Researcher: The target is diphthamide biosynthesis protein 3, a eukaryotic protein. What kind of site does it offer our antibody Fv?

Modeller: Mostly loops and strands, including a stretch near the N-terminus and neighbouring cysteine-bearing loops. The structures and the verdicts on binding all come from computation, and none has been measured.

Researcher: Here are the sequences, numbered sequentially along each chain rather than by an antibody scheme.

Target: MAVFHDEVEIEDFQYDEDTETYFYPCPCGDNFSITKEDLENGEDVATCPSCSLIIKVIYDKVRGLLKGMGGVS

Starting Fv: VH: QVQLVQSGAEVKKPGASVKVSCKGSGYDFTQGLLHWVRQAPGQRLEWIGEIWPYNGKPRYNQKFKGRVTLTVDISASTAYMELSSLRSEDTAVYYCARKAAGPGGDDIWGQGTLVTVSS VL: DVVMTQSPLSLPVTPGEPASISCRSSQSLVAESGITILNWYLQKPGQSPQLLIYGASNRASGVPDRFSGSGSGTDFTLKISRVEAEDVGVYYCMQAFVGPPTFGQGTKVEIK

Co-folded model of the target and the binder:
């Protein structure tokens, strides 16, 4: 079973339109990330490229709510 | 120069509240988490909580939930920690800290604020 | 909460000698892809803590190479190959893998 550092609601992430990626600060000094595409595919794990921490992303997996998160194009 | 500068020492009576400020300079204050940690005399360091100034959302050590409030004023590049219902056991040096960008970057700590709770 | 236990709590050393500090966690700090956050800090007298080691074995910027970290799972070690007078202070381990970040009790290193 995966051990999550934390659980964070998607609304608390910073969204970058250029890369279509959600970011949240990691304790190691880098960022956790998860892409819009990953969220649309039902993924709920954001990873940090610099360390082994993962966080669980809390969001409503009902398809209509993802459209409301400002994720179009 | 990235700096975190904290407010000065405080002496409080049991039952009062204290609000410690932490002003950041030399970096984008909205980048990264700001942590609060305390150290009572002869005791280990103890994490109080964190806040991301970008969104103003705090997360607390459950030990302190209900007595601690973390806030930010982005326009002043300043974070605040308020601890209520003070007891003598809350006597400690309180620190704010952030991690410099990138793994292996040095931590930036404020100078510490001594809070003394005595009758 | 994860409990971090250091030993020894007091470590008198002669300058030029090696020093070794142990840190044990109450649960594993290893994820599938590696060690997560196990840091070592030095708090010199009258100063704020400063980062020495991150990820169990990586030296922070500007930290001399006489400091090294090792370990995995629940057992971690900080070594100073040759203690210098400027190395005195209290050393803490810290985990931020799961639950609130927690620190060890500290190990006071002093010149004897």
């Amino acid at each position: 079973m995966a051990v999550f550092h934390d659980e964070v609601e998607i609304e608390d992430f910073q969204y970058d339109e250029d890369t279509e990626t959600y970011f949240y600060p990691c304790p190691c000094g880098d960022n956790f990330s998860i892409t819009k595409e990953d969220l649309e595919n039902g993924e709920d794990v954001a990873t940090c490229p610099s360390c082994s921490l993962i966080i669980k992303v809390i969001y409503d997996k009902v398809r209509g709510l993802l459209k409301g998160m400002g994720g179009v194009s | 120069q990235v700096q975190l500068v904290q407010s000065g020492a405080e002496v409080k009576k049991p039952g009062a509240s204290v609000k410690v400020s932490c002003k950041g300079s030399g970096y984008d204050f909205t980048q990264g988490l700001l942590h609060w940690v305390r150290q009572a005399p002869g005791q280990r360091l103890e994490w109080i909580g964190e806040i991301w100034p970008y969104n103003g959302k705090p997360r607390y050590n459950q030990k302190f939930k209900g007595r601690v409030t973390l806030t930010v004023d982005i326009s002043a590049s300043t974070a605040y920690m308020e601890l209520s219902s003070l007891r003598s056991e809350d006597t400690a040096v309180y620190y704010c800290a952030r991690k410099a960008a990138g793994p292996g970057g040095d931590d930036i700590w404020g100078q510490g604020t001594l809070v003394t709770v005595s009758s | 909460d994860v409990v971090m236990t250091q030993s020894p709590l007091s470590l008198p050393v002669t300058p030029g000698e090696p020093a070794s500090i142990s840190c044990r966690s109450s649960q594993s700090l290893v994820a599938e892809s590696g060690i997560t956050i196990l840091n070592w800090y030095l708090q010199k007298p009258g100063q704020s803590p400063q980062l020495l080691i991150y990820g169990a074995s990586n030296r922070a910027s500007g930290v001399p190479d006489r400091f090294s970290g090792s370990g995995s799972g629940t057992d971690f070690t900080l070594k100073i190959s040759r203690v210098e007078a400027e190395d005195v202070g209290v050393y803490y381990c810290m985990q931020a893998f799961v639950g609130p970040p927690t620190f060890g009790q500290g190990t006071k290193v002093e010149i004897k």

The first step is heavy-chain K57->R + K99->F. How does it compare with the start?

Modeller: Predicted affinity rises, making this the incumbent, the best design so far and the basis for the next step. Heavy-chain R57 keeps the salt bridge to target D12 and also rests against it. Heavy-chain K99 lies against target C28 and G29, whereas F99 only grazes P27. Nearby contacts reshuffle, and light-chain G99 gains a backbone hydrogen bond to target H5. Neither replacement can take the credit alone.

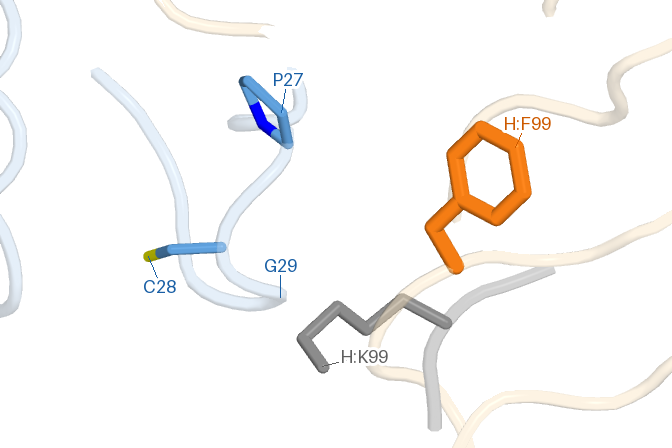
Heavy-chain K99->F, with the old side chain in gray, the new one in orange, and target P27, C28 and G29 in blue. In every panel, a dashed line is a polar contact in that particular model; a bond that most other predictions lack is treated as absent in the text.

Researcher: What does light-chain I35->Y do?

Modeller: It is predicted to strengthen binding and is carried forward. Both side chains in this CDR-L1 position sit against target C51, and heavy-chain A100 loses its packing against target C28, so the contacts alone don't explain the gain. A flat ring may cover this loop better than a branched chain.

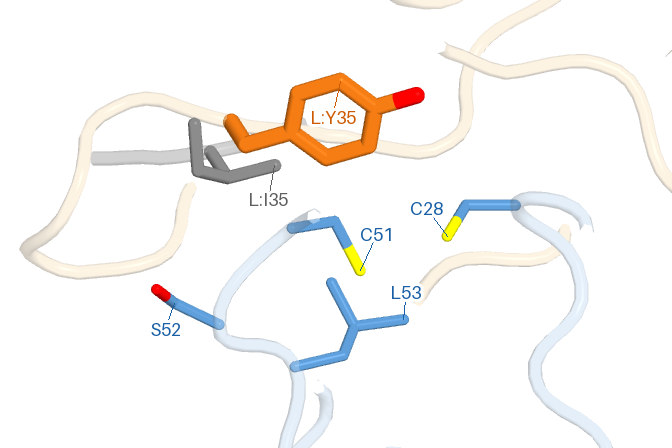
Light-chain I35->Y beside target C28, C51, S52 and L53.

Researcher: And heavy-chain F99->I + A100->P + light-chain F97->L?

Modeller: Predicted affinity falls sharply, so the incumbent stays. The heavy-chain positions only skim the target before and after. In CDR-L3, light-chain F97 touches target V3 and L53 and hydrogen-bonds to H5 through its backbone, while leucine keeps only L53. The bond from light-chain G99 to target H5 goes too. A looser hold on the N-terminal stretch could be responsible, though proline might also constrain CDR-H3.

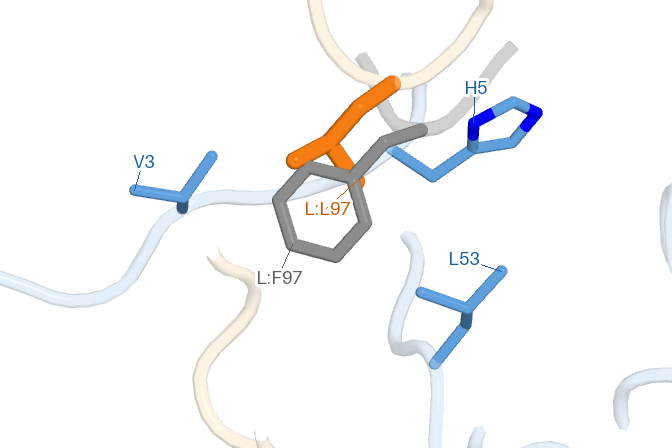
Light-chain F97->L with target V3, H5 and L53.

Researcher: How does heavy-chain R59->L fare?

Modeller: Predicted affinity is about the same, and the replacement isn't kept. This CDR-H2 residue trades a salt bridge with target D6 for packing against H5 and D6. The pose shifts, bringing heavy-chain L33 and H35 against target P27, while light-chain A96 and F97 lose their hydrogen bonds to target H5. The gains and losses may roughly cancel.

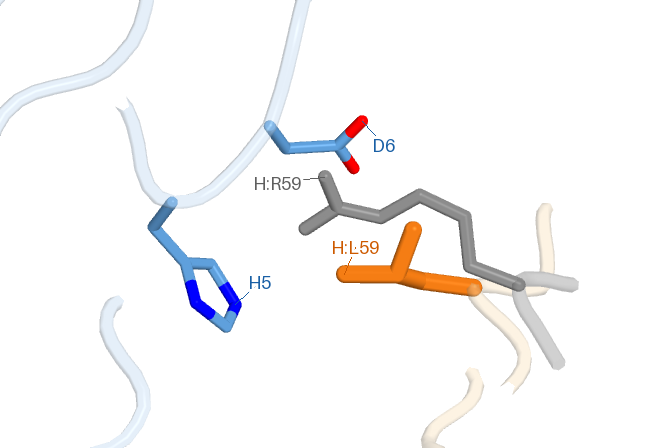
Heavy-chain R59->L near target H5 and D6, with the old binder superimposed on the new pose.

Researcher: What about light-chain A96->V?

Modeller: It leaves predicted binding essentially unchanged, so alanine stays. The backbone hydrogen bond from this CDR-L3 position to target H5 persists, and valine's extra bulk reaches target P27. That added nonpolar contact apparently counts for little.

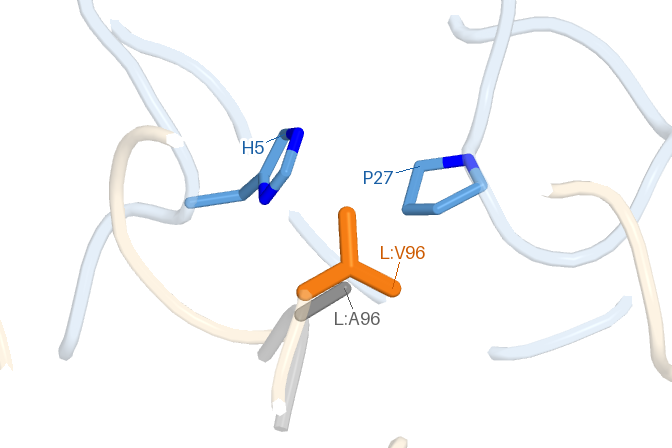
Light-chain A96->V beside target H5 and P27.

Researcher: Next is heavy-chain Q31->F + W52->S + R57->K.

Modeller: That is predicted to weaken binding greatly, and it is set aside. The complex can't be placed reliably, so I can't describe new contacts. In the incumbent, heavy-chain Q31 has no consistent partner, R57 pairs with target D12, and W52 lies across target F13, Q14, Y24 and P25. Shrinking that broad ring to serine is my main suspect, but this step doesn't isolate it.

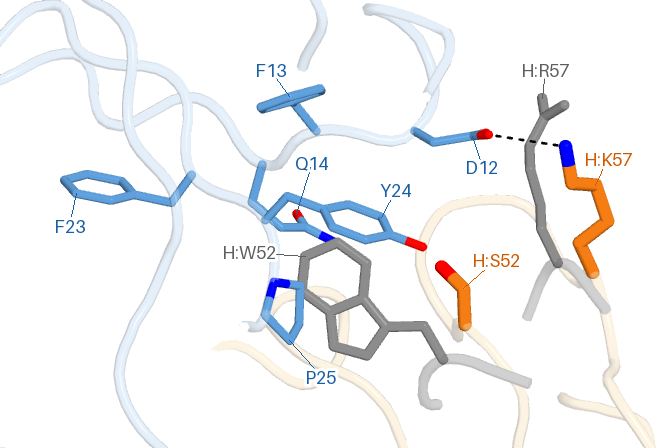
Heavy-chain W52->S + R57->K with target D12, F13, Q14, F23, Y24 and P25.

Researcher: What happens with heavy-chain N55->I?

Modeller: Predicted affinity falls, and the incumbent holds. In CDR-H2, asparagine hydrogen-bonds to the backbone of target D12. Isoleucine still touches D12, but its side chain has no polar group to make that bond. The missing bond probably outweighs the new packing, including a contact gained between light-chain Y35 and target C28.

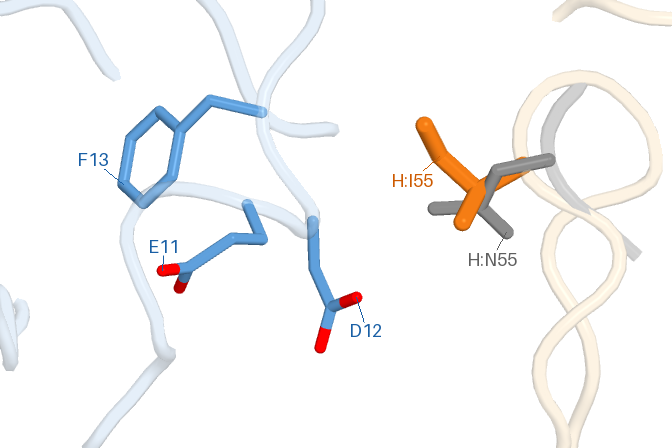
Heavy-chain N55->I next to target E11, D12 and F13.

Researcher: And heavy-chain R59->K?

Modeller: There is no real change in predicted affinity, so arginine remains. Lysine preserves the positive charge and the salt bridge to target D6, and heavy-chain A100 picks up a contact with target C28. Since leucine also comes out level, the position seems tolerant.

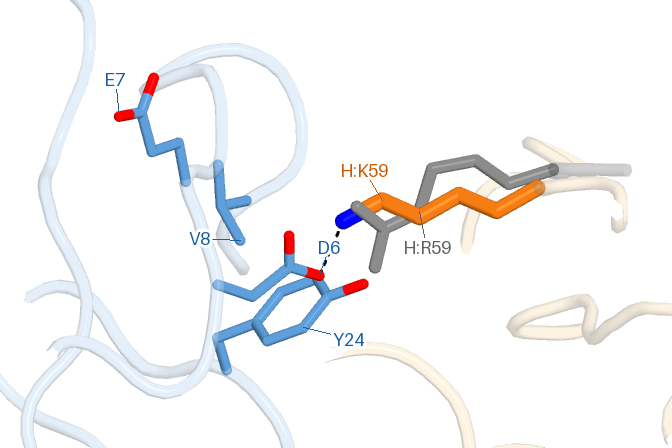
Heavy-chain R59->K with target D6, E7, V8 and Y24.

Researcher: Where does heavy-chain L33->Y + G102->N land?

Modeller: Predicted affinity falls steeply, and neither is kept. In CDR-H1, heavy-chain L33 rests on target P25. Tyrosine adds a hydrogen bond to that residue's backbone and spreads onto C26 and P27. Heavy-chain N102 loses glycine's faint touch on target C28. The pose shifts, heavy-chain R57 swaps target D12 for D6, and light-chain A96 loses its bond to target H5. The larger ring may displace the Fv, or losing glycine may disturb CDR-H3.

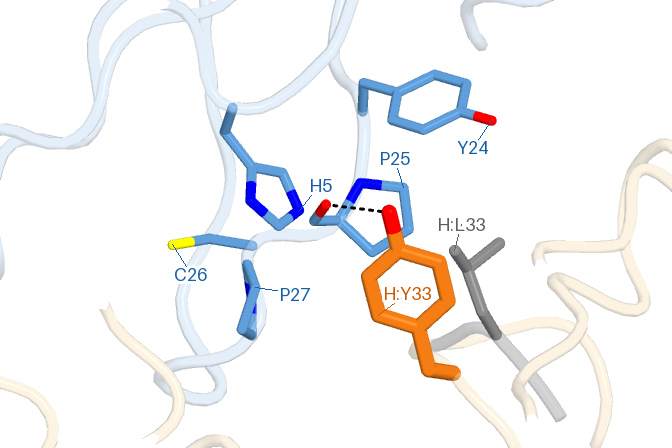
Heavy-chain L33->Y among target H5, Y24, P25, C26 and P27.

Researcher: What does heavy-chain W52->V give?

Modeller: It is predicted to weaken binding severely, so tryptophan stays. Its contacts with target F13, Q14, Y24 and P25 disappear, and the Fv adopts a different pose, with valine against target V45. This replacement comes alone, which supports the inference that the large aromatic surface anchors the pose. The earlier serine variant fits that reading.

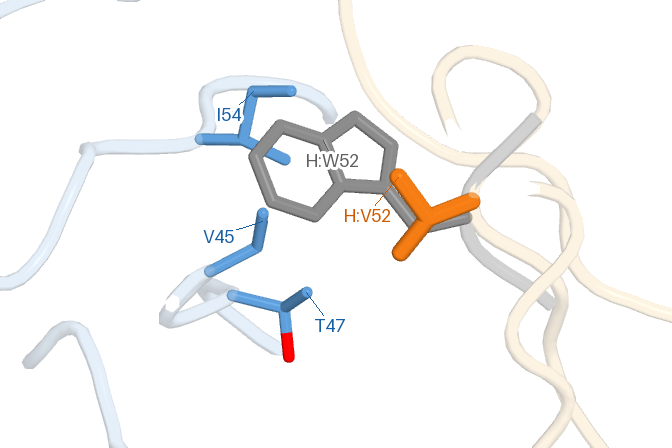
Heavy-chain W52->V with target V45, T47 and I54, the old binder overlaid on the new pose.

Researcher: How about light-chain Y35->H?

Modeller: Predicted affinity holds about steady, and the incumbent keeps tyrosine. Histidine maintains the contact with target C51 and adds a hydrogen bond to the backbone of S50, with no evident benefit. With histidine matching tyrosine and tyrosine beating isoleucine, the ring may be what matters.

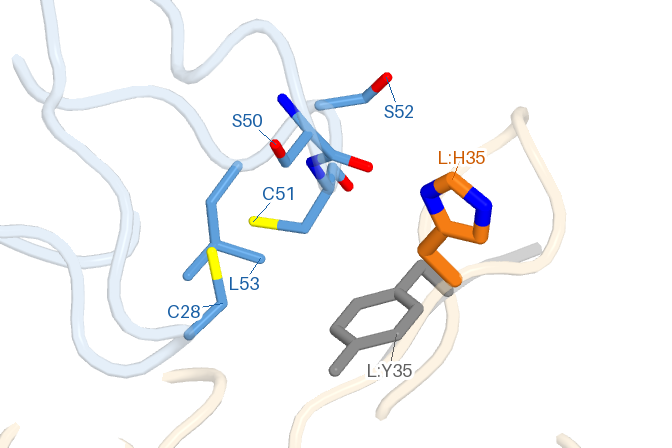
Light-chain Y35->H beside target C28, S50, C51, S52 and L53.

Researcher: Then comes heavy-chain Y54->F + G105->T + light-chain I37->F.

Modeller: Predicted affinity falls a long way, and the set is dropped. Heavy-chain F54 meets target Q14 as tyrosine does, while T105 loses glycine's slight contact with target C28 and G29. Light-chain F37 keeps target P27, C28 and L53 and adds C51, but light-chain A96 loses its bond to target H5. Crowding by the new ring or a less flexible CDR-H3 could contribute, though the effects can't be separated.

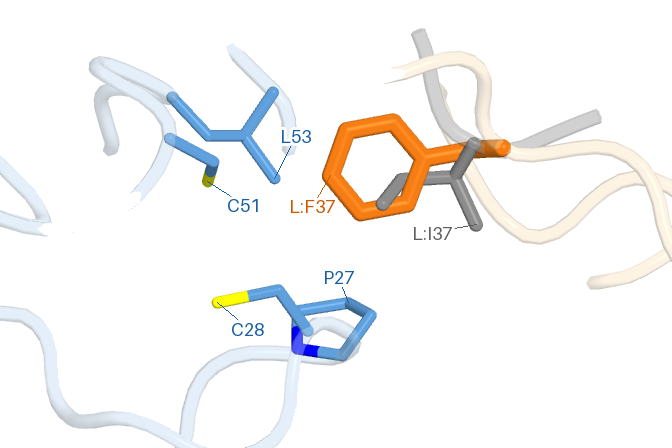
Light-chain I37->F with target P27, C28, C51 and L53.

Researcher: What is the result of heavy-chain G102->P?

Modeller: Proline is predicted to weaken binding, so glycine is retained. Glycine brushes target C28 and proline brushes G29, while light-chain Y35 gains a contact with target C28. That hardly explains the loss. I infer that CDR-H3 needs backbone angles here that glycine reaches easily and proline's ring forbids.

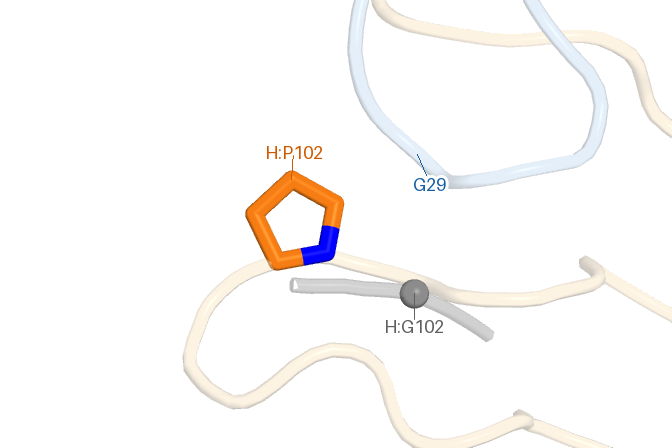
Heavy-chain G102->P near target G29, with the old binder superimposed on the new pose.

Researcher: What about heavy-chain Y54->F + light-chain F97->L?

Modeller: Predicted affinity falls heavily, leaving the incumbent in place. Heavy-chain F54 lacks the hydroxyl but still meets target Q14. Light-chain L97 keeps target V3 and gives up both L53 and the bond to H5. Leucine may be too small to span V3 and L53, since it holds only one each time. Still, each replacement also figures in another large loss, and neither is tested alone.

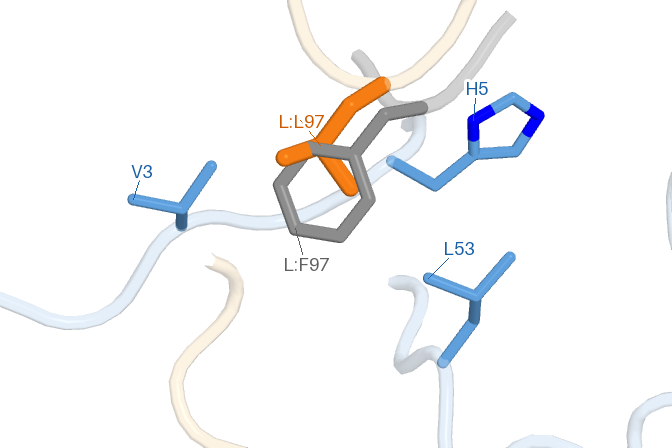
Light-chain F97->L beside target V3, H5 and L53.

Researcher: And heavy-chain G32->M + R57->K + F99->I?

Modeller: Predicted affinity rises, and this becomes the incumbent. In CDR-H1, heavy-chain G32 scarcely reaches target P25, whereas methionine lies against G29 and D30. Heavy-chain K57 keeps the salt bridge to target D12, I99 grazes target P27 as F99 does, and heavy-chain G105 gains a backbone hydrogen bond to target C28. Methionine's long, flexible side chain covering more surface is a plausible cause, but the gain belongs to the combination.

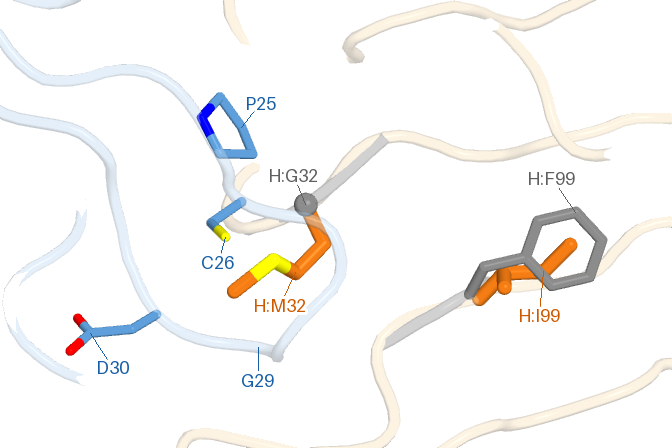
Heavy-chain G32->M + F99->I with target P25, C26, G29 and D30.

Researcher: How does light-chain A96->N fare?

Modeller: Asparagine is predicted to strengthen binding and joins the incumbent. The backbone hydrogen bond to target H5 is there before and after, so the contacts don't account for the gain. As valine makes no difference, the polar amide may help more than bulk does, perhaps by steadying CDR-L3.

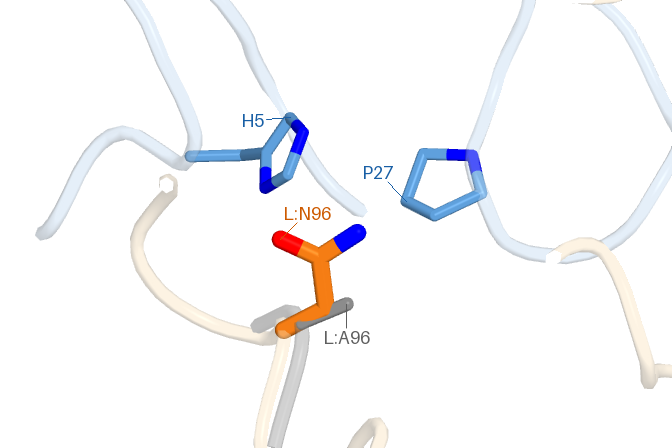
Light-chain A96->N next to target H5 and P27.

Researcher: What happens with heavy-chain G102->I?

Modeller: Predicted affinity falls sharply, and glycine stays. Isoleucine presses against target C28 and G29, where glycine only skims C28. However, heavy-chain M32 loses target D30, heavy-chain P103 loses target C28, and heavy-chain A100 loses its backbone bond to target G29. A side chain here probably distorts CDR-H3, which also fits the proline and asparagine variants.

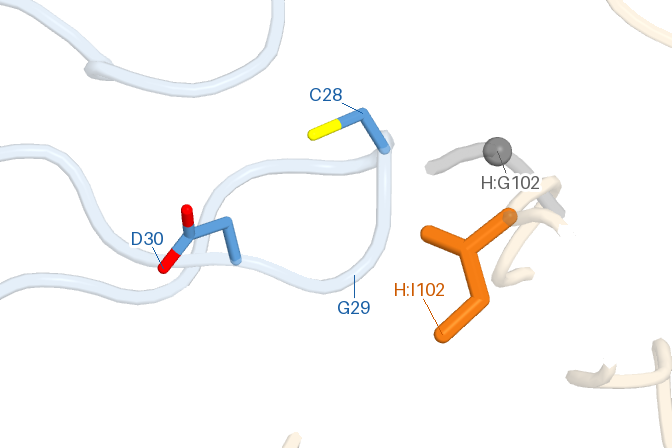
Heavy-chain G102->I with target C28, G29 and D30.

Researcher: And heavy-chain A101->G + G104->K?

Modeller: Predicted affinity stays roughly level, so neither is kept. Heavy-chain G101 brushes target P27 and C28 just as alanine does. Heavy-chain K104 trades glycine's backbone bond with target C28 for packing against G29 and D30. Heavy-chain M32 exchanges target D30 for P25, and heavy-chain A100 and P103 lose contacts. The changes seem to offset one another.

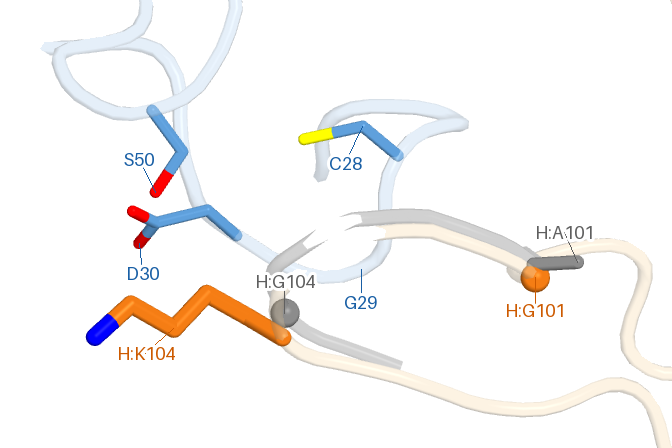
Heavy-chain A101->G + G104->K near target C28, G29, D30 and S50.

Researcher: Which design comes out best overall?

Modeller: The one that differs from the start by heavy-chain G32->M + K99->I + light-chain I35->Y + A96->N. Its predicted affinity is far higher than the start's, and its interface is modelled with confidence.

Final Fv: VH: QVQLVQSGAEVKKPGASVKVSCKGSGYDFTQMLLHWVRQAPGQRLEWIGEIWPYNGKPRYNQKFKGRVTLTVDISASTAYMELSSLRSEDTAVYYCARIAAGPGGDDIWGQGTLVTVSS VL: DVVMTQSPLSLPVTPGEPASISCRSSQSLVAESGYTILNWYLQKPGQSPQLLIYGASNRASGVPDRFSGSGSGTDFTLKISRVEAEDVGVYYCMQNFVGPPTFGQGTKVEIK

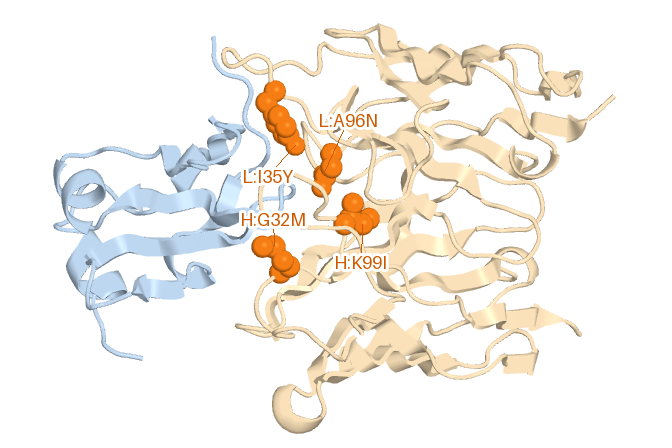
The whole final complex, with the target in pale blue, the binder in pale orange, and side chains that differ from the start as orange spheres.

Researcher: So what does this target want from a binder?

Modeller: The predictions favor tryptophan at heavy-chain 52 across target F13, Q14, Y24 and P25, with heavy-chain N55 hydrogen-bonding to the backbone of target D12. Lysine or arginine at heavy-chain 57 pairs with that aspartate, while heavy-chain 59 is tolerant. Around target C28 to D30, they favor glycine at heavy-chain 102 and, as part of a combination, methionine at heavy-chain 32. In the light chain, they favor a ring at 35 against target C51, asparagine at 96 beside target H5, and probably phenylalanine at 97 spanning target V3 and L53.

They argue against shrinking heavy-chain W52, making heavy-chain N55 nonpolar, or replacing heavy-chain G102. Rings at heavy-chain 33 and light-chain 37, and removing the hydroxyl of heavy-chain Y54, also look risky, though that evidence comes only from combined replacements.